Fitting a nanobody to a Thermococcus MazF family protein

How does a binder grip a surface where charges and oily side chains sit side by side? That is the problem posed by our target, a MazF family transcriptional regulator from Thermococcus. The site mixes hydrophobic strand residues with a lysine-rich loop, arginines and acids, and covering any charged group means paying to take its water away.

Here is the target: MSRRCEAPRGLRQWEVVLLEFPFSDSPKKKLRPVLVLSNSDFNRISNSVVVCQITSNLSSGFKEYNVFIEPGDVCLYGDAFMRPSLVKPYMVFSVSKREVRFKVGVLSEEKADEVKEKLKKLFD

Here is the starting nanobody: QLQLVESGGGLVQAGGSMRLSCAASRNIRNFQVGWHRQAPGKQRELVAKINLHGTDYADSVKGRFTISRDNTKNTVYLQMNSLKVEDTAVYYCAAIDTREYDFFWGQGTQVTVSS

Modelled complex:
Amino acid sequence: MSRRCEAPRGLRQWEVVLLEFPFSDSPKKKLRPVLVLSNSDFNRISNSVVVCQITSNLSSGFKEYNVFIEPGDVCLYGDAFMRPSLVKPYMVFSVSKREVRFKVGVLSEEKADEVKEKLKKLFD
Amino acid sequence: QLQLVESGGGLVQAGGSMRLSCAASRNIRNFQVGWHRQAPGKQRELVAKINLHGTDYADSVKGRFTISRDNTKNTVYLQMNSLKVEDTAVYYCAAIDTREYDFFWGQGTQVTVSS
Repeated sequence: MSRRCEAPRGLRQWEVVLLEFPFSDSPKKKLRPVLVLSNSDFNRISNSVVVCQITSNLSSGFKEYNVFIEPGDVCLYGDAFMRPSLVKPYMVFSVSKREVRFKVGVLSEEKADEVKEKLKKLFD
Repeated sequence: QLQLVESGGGLVQAGGSMRLSCAASRNIRNFQVGWHRQAPGKQRELVAKINLHGTDYADSVKGRFTISRDNTKNTVYLQMNSLKVEDTAVYYCAAIDTREYDFFWGQGTQVTVSS
């Protein structure tokens, strides 16, 4: 069962946010969920944040490096909604904070720790 | 499919007021709707947004601009008061379906504030 919490000001590590990506003048596009990986101190001083992809295609990517999350693993902000999804820590990129269109919620500490472990594994 | 059409822009003297409208082709009660603007030579910026839980504003417009909606007309408004020359921009309406993650832009309406 999903939990609700209040969105903090600024971008915090482990938040799930929606990006307008790729940037386009098209009147319709799909927003992409991503997980904020960069720590909150970095996020405060930088114009960019480091993120990784999230997908609702549960057969995507590499099972051993994915982190499965469900709505109960995210403390949702306001009326945000999220499907069961895979966090793909190996699909890392930097994005301008200006591309963030919506804040969905923040990962539980337990799931954030899983993502940390997958990142460490990736670089072992 | 959702279409958004902005209207109400034009020329106004500094200190004046103007109301922009964003008419949606269908019900947008559960959408987050925002007004963005792009001044010449600048990047597009969020000005105001409204959803089921409230409103939020960029610091540069707090106290002067008010976003509101009329769900019976599928329309979102931006009331702009105490206009300054630096408010001159193309204003775009945008809507987010927070369940399907769909994002829609309007075509924009020009606002020009003369001194």

All structures and outcomes here are computational, with a prediction and not an assay deciding each result. Numbering runs sequentially along each chain, with no antibody scheme. Mutations are always in the binder, and I flag target residues as such. Each step is compared with the parent, the best design so far.

At the start, CDR3 makes most of the contacts. Its Y101 and F103 form backbone hydrogen bonds with target L31 and K29, while its E100 and D102 form salt bridges with target R83 and K30. CDR1, CDR2 and the framework add a few more contacts.

We begin with D102A+F104R, and computed binding goes down sharply. In the parent, D102 pairs with target K30 and F104 rests against target K28. The variant cannot be placed reliably, so I can only infer that removing an acid and adding a positive charge suits this lysine-rich loop poorly.

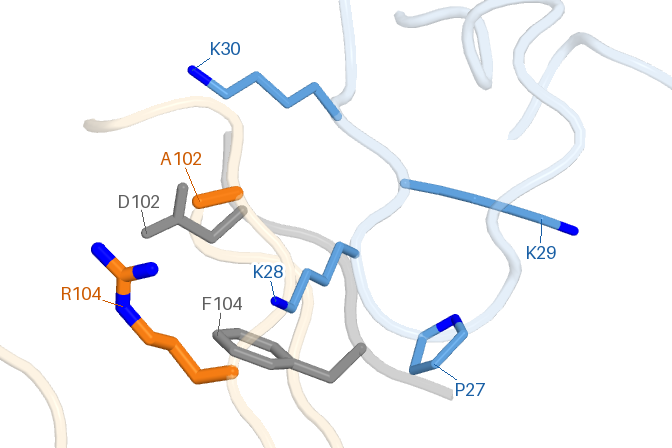
D102A+F104R beside target P27, K28, K29 and K30, with old side chains gray, new ones orange and target residues blue. The close-ups each come from a single predicted structure, whose polar contacts are dashed; the text goes by what most predictions agree on, which may be fewer bonds.

Step two, H53S+Y101M, underperforms in silico. Serine in CDR2 trades packing against target G78 and D79 for a hydrogen bond to the D79 backbone. Methionine still covers target L18, L31 and P33, but loses tyrosine's hydrogen bond to the target F81 backbone. Either change could be responsible.

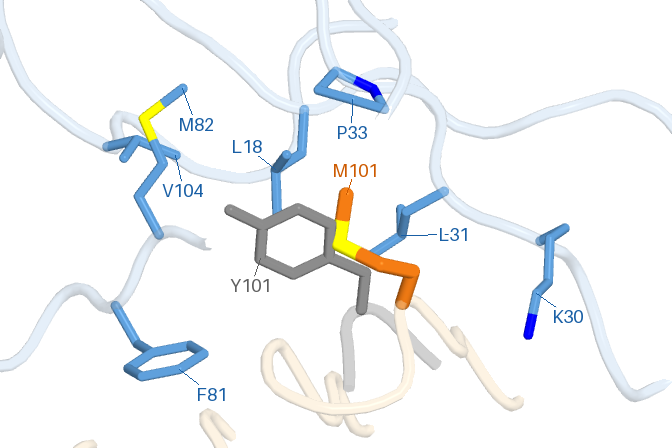
Y101M among target L18, L31, P33 and F81.

Step three is F103E, which is expected to help. Phenylalanine lay across target E20, K29, L31 and R101. Glutamate keeps the backbone bond and the contact with target L31, and adds a salt bridge to target R101. That apparently outweighs both the nearby acid, target E20, and framework W105's lost hold on it. F103E is carried forward.

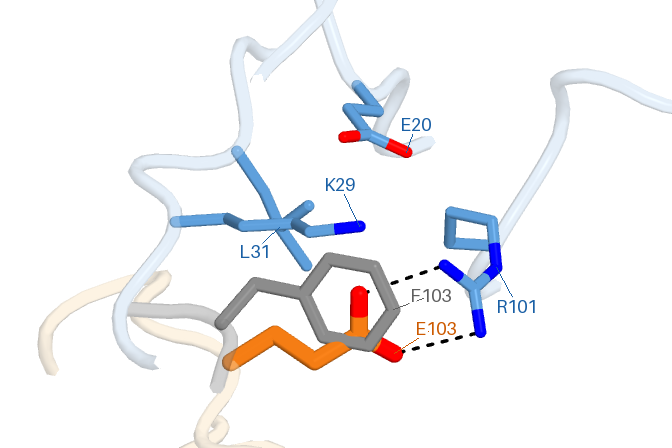
F103E with target E20, K29, L31 and R101.

With T98P, computed binding stays level. Proline gives up threonine's hydrogen bond to the target D79 backbone but touches target D79 and F102, and its backbone bonds to target F81. It looks like an even trade, and the parent stays.

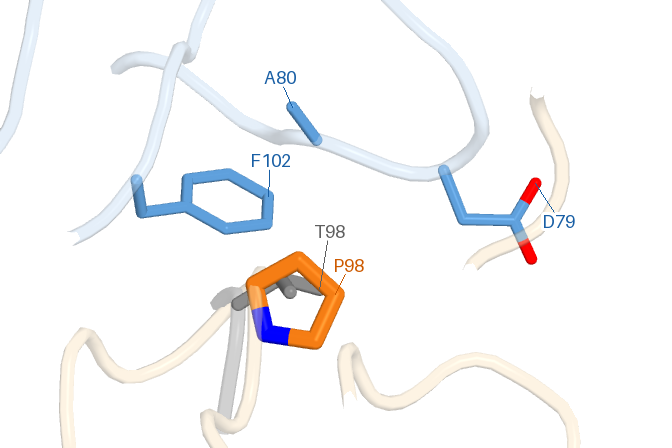
T98P near target D79, A80 and F102.

Next, R99A+D102E is expected to hurt. Alanine loses arginine's packing against target F81. The longer acid at 102 forms salt bridges with both target K28 and K30, but neighbouring E100 loses a hydrogen bond to target K30. An extra salt bridge does not guarantee a gain.

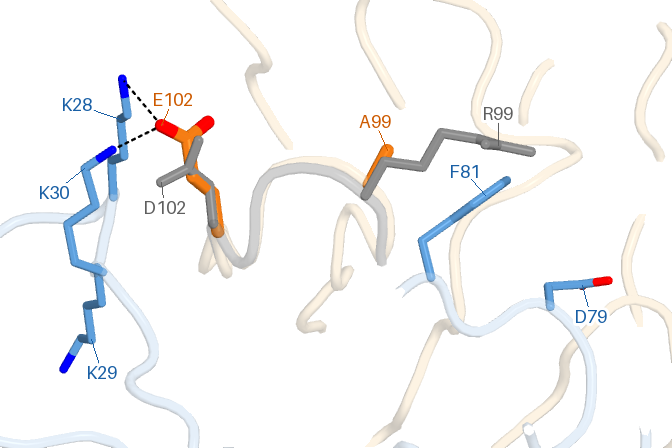
R99A+D102E with target K28, K30, D79 and F81.

In step six, Y101L+E103W underperforms badly in silico. Gone are the hydroxyl that reached target F81 and the charge that paired with target R101. No dependable complex emerges, so the contacts cannot divide the blame.

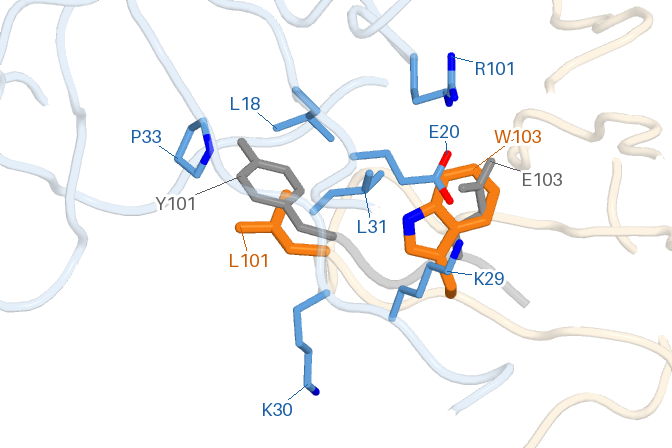
Y101L+E103W with target L18, E20, L31, P33 and R101.

Step seven brings L52V+E103I, and computed binding goes up. Valine only grazes target D79, which leucine had touched. Isoleucine drops the salt bridge and lies against target E20, K29, L31 and R101. Binder W105 regains its hydrogen bond to target E20, though it lets go of target P27 and K29. Both mutations enter the parent, with the credit undivided.

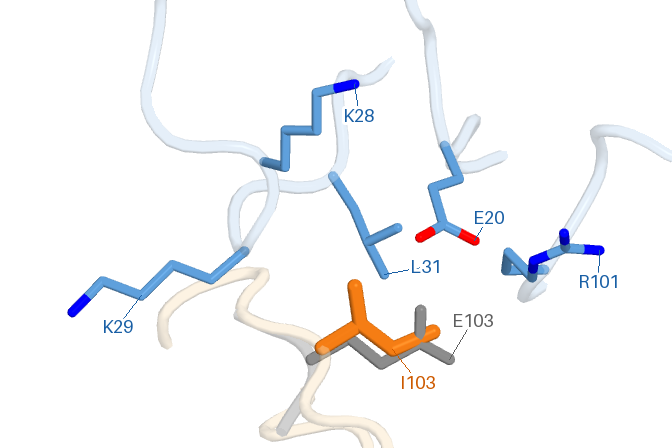
E103I with target E20, K29, L31 and R101.

H53K+I103E is expected to hurt a great deal. Histidine sat against target G78 and D79, with a hydrogen bond to the latter's backbone, whereas lysine merely brushes target E6 and A7. Glutamate recovers the salt bridge to target R101 but packs less widely, and W105 again leaves target E20.

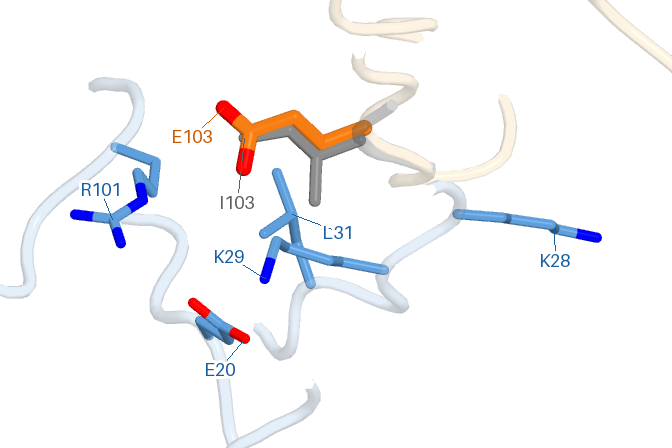
I103E with target E20, K29, L31 and R101.

Step nine, N51T+T98I, makes little difference in silico. Neither residue at 51 holds a lasting contact. Isoleucine keeps threonine's contact with target F102 and adds target D79, while E100 loses its salt bridge to target R83. We keep the parent.

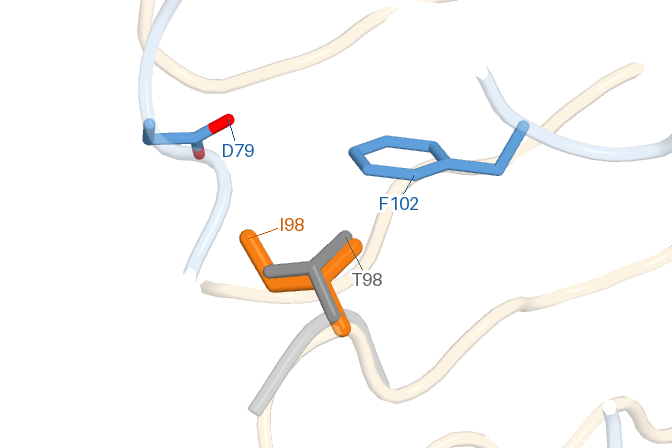
T98I beside target D79 and F102.

Now take I103E alone: computed binding goes down. The salt bridge to target R101 returns, but packing against target E20 and K29 goes, as does W105's hydrogen bond to target E20. So isoleucine beats glutamate, which earlier beat phenylalanine. My inference is that this spot prefers a compact hydrophobe to a charge or a bulky ring. The milder loss than in step eight also suggests that H53K did harm of its own.

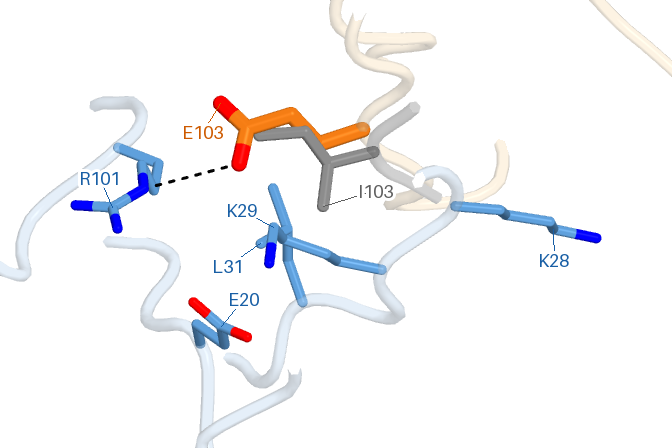
I103E amid target E20, K28, K29, L31 and R101.

Q32T+E100I, step eleven, strongly underperforms in silico. In CDR1, the shorter threonine hardly reaches target F102, where glutamine had rested. Isoleucine cannot keep glutamate's salt bridge to target R83. That bridge vanished in step nine at little cost, so its loss alone may not explain this result.

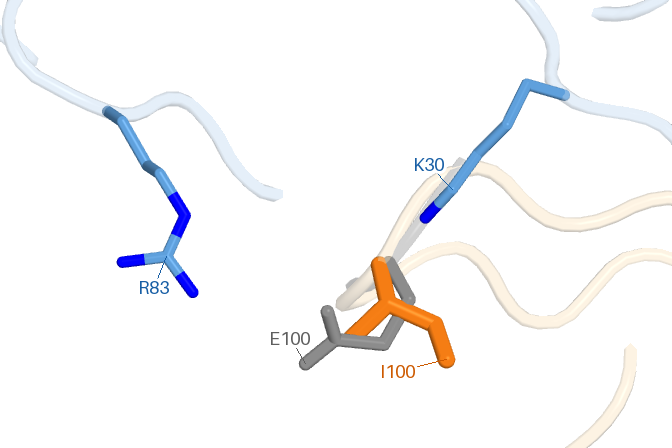
E100I with target K30 and R83.

With I96Y+R99P, computed binding goes down steeply. In the parent, I96 lies against target L31 and R101, and R99 against target F81. The variant has no trustworthy placement. Tyrosine may be too large, or proline may distort the loop, but those are guesses.

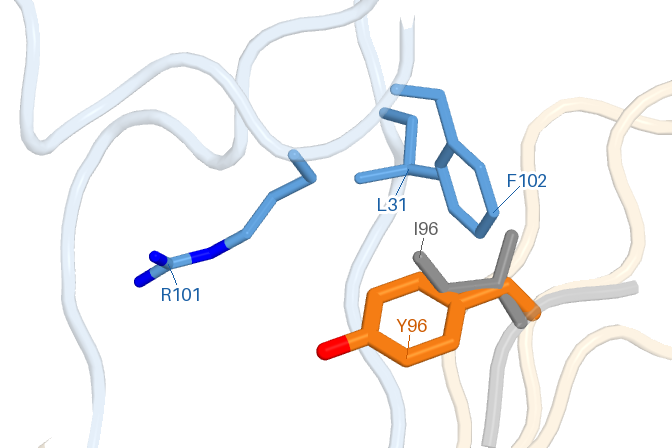
I96Y near target L31, R101 and F102.

Step thirteen, H53E+T98P, outperforms the parent in silico. Glutamate stays on target G78 but hydrogen bonds to the backbone of target A7, where histidine used that of target D79. Proline keeps the contact with target F102. Elsewhere, Q32 gains a hydrogen bond to the target R101 backbone, V52 reaches target G78, and I96 reaches target F102. T98P was neutral on an earlier parent, which points toward H53E without isolating it. Both are carried forward.

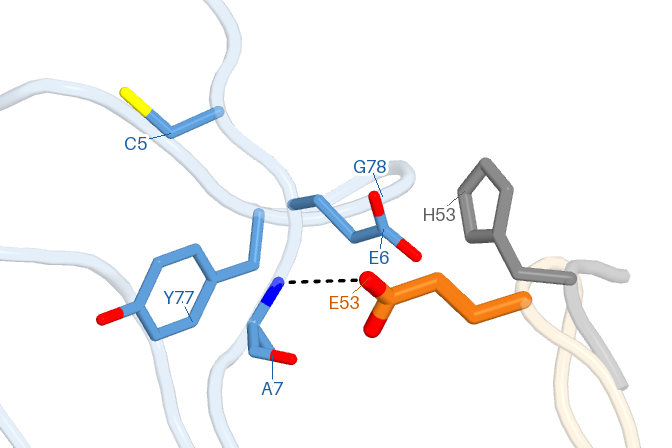
H53E with target C5, E6, A7, Y77 and G78, the old binder laid onto the new pose.

P98L+Y101L is expected to hurt severely. Leucine at 98 keeps target F102 and adds target F81. Leucine at 101 loses target P33 and the hydrogen bond to target F81, and farther off, E53 lets go of target A7. Every replacement of Y101 has come with a predicted loss, though always alongside another mutation.

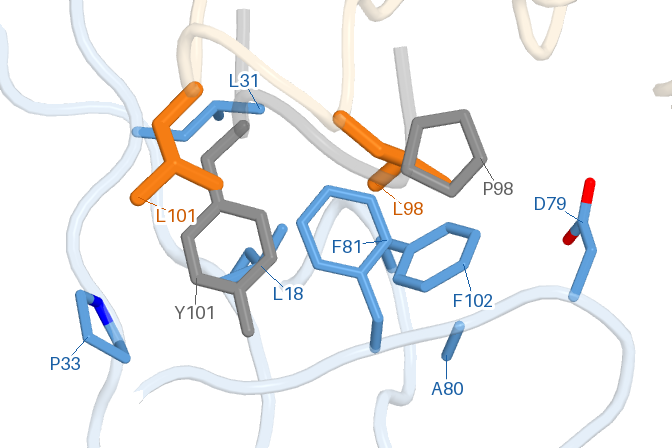
P98L+Y101L with target L18, L31, P33, F81 and F102.

D102Y leaves computed binding about where it was, and the parent stands. Aspartate's salt bridges to target K28 and K30 give way to tyrosine lying against both lysines. Lysine has a long hydrocarbon stem, so packing plausibly substitutes for charge pairing.

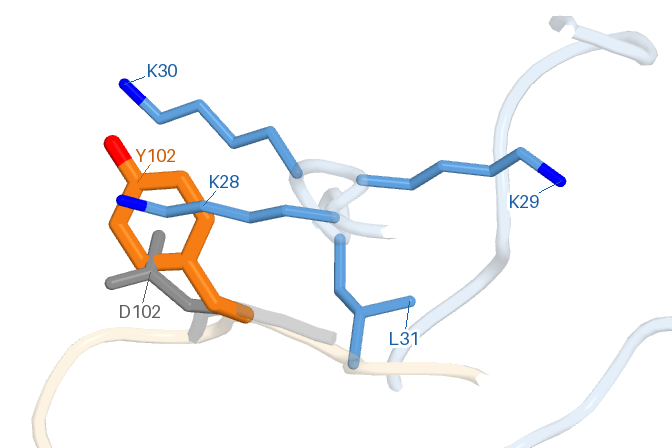
D102Y beside target K28, K29, K30 and L31.

In step sixteen, I96Q+R99L underperforms by a wide margin in silico. I96 had been touching target L31, R101 and F102, and R99 target F81. A polar amide may sit poorly in the largely oily surroundings of 96, but without a reliable complex that remains conjecture.

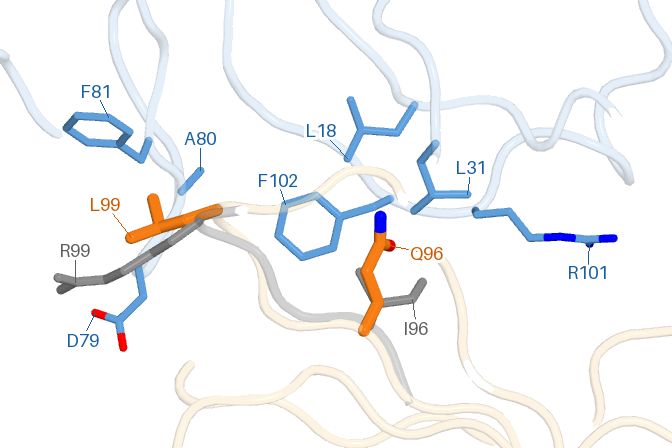
I96Q+R99L laid onto the earlier design's pose, with target L31, F81, R101 and F102.

With Q32L+V52R, computed binding goes down. Leucine still touches target F102 but cannot make glutamine's hydrogen bond to the target R101 backbone. Arginine finds no stable partner where valine lay against target G78 and D79, and E53 loses its bond to target A7.

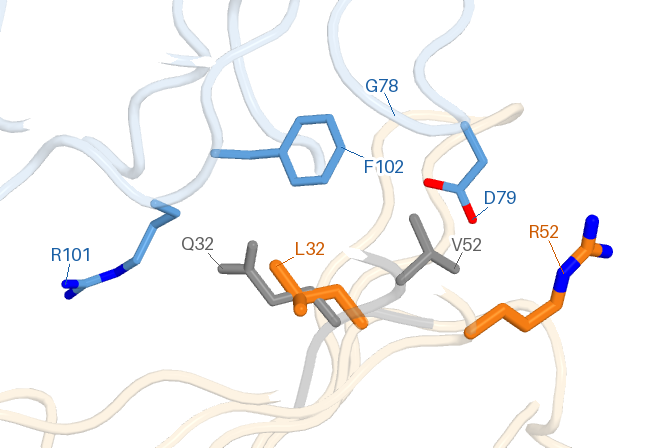
Q32L+V52R with target G78, D79, R101 and F102.

The best design overall is therefore the one from step thirteen. It carries L52V+H53E+T98P+F103I relative to the start, far outperforms it in silico, and has a confidently predicted interface.

Its sequence is: QLQLVESGGGLVQAGGSMRLSCAASRNIRNFQVGWHRQAPGKQRELVAKINVEGTDYADSVKGRFTISRDNTKNTVYLQMNSLKVEDTAVYYCAAIDPREYDIFWGQGTQVTVSS

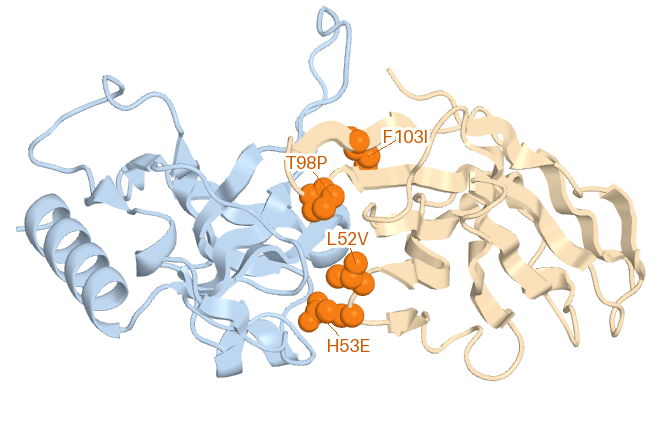
The whole final complex, with the target pale blue, the binder pale orange and side chains that differ from the start as orange spheres.

So what does this target want? The predictions favor a CDR3 that pairs its backbone with target K29 and L31 and surrounds that leucine with hydrophobic side chains. The clearest case is isoleucine at 103, which also lets W105 bond to target E20. Isoleucine at 96 and tyrosine at 101, with its hydroxyl on the target backbone, look important too, although that evidence comes from paired mutations. With the same caveat, the predictions favor Q32 and E53 for hydrogen bonds to the target backbone, a small hydrophobe at 52, R99 against target F81 and E100 near target R83.

There is latitude at 98, which takes threonine, proline or isoleucine, and at 102, which takes aspartate or tyrosine. The predictions argue against a ring or an acid at 103 and, less directly, against new positive charges at 52, 53 or 104 and bulky or polar replacements at 96. On this charged surface, they reward close packing and hydrogen bonds to the backbone more consistently than extra salt bridges.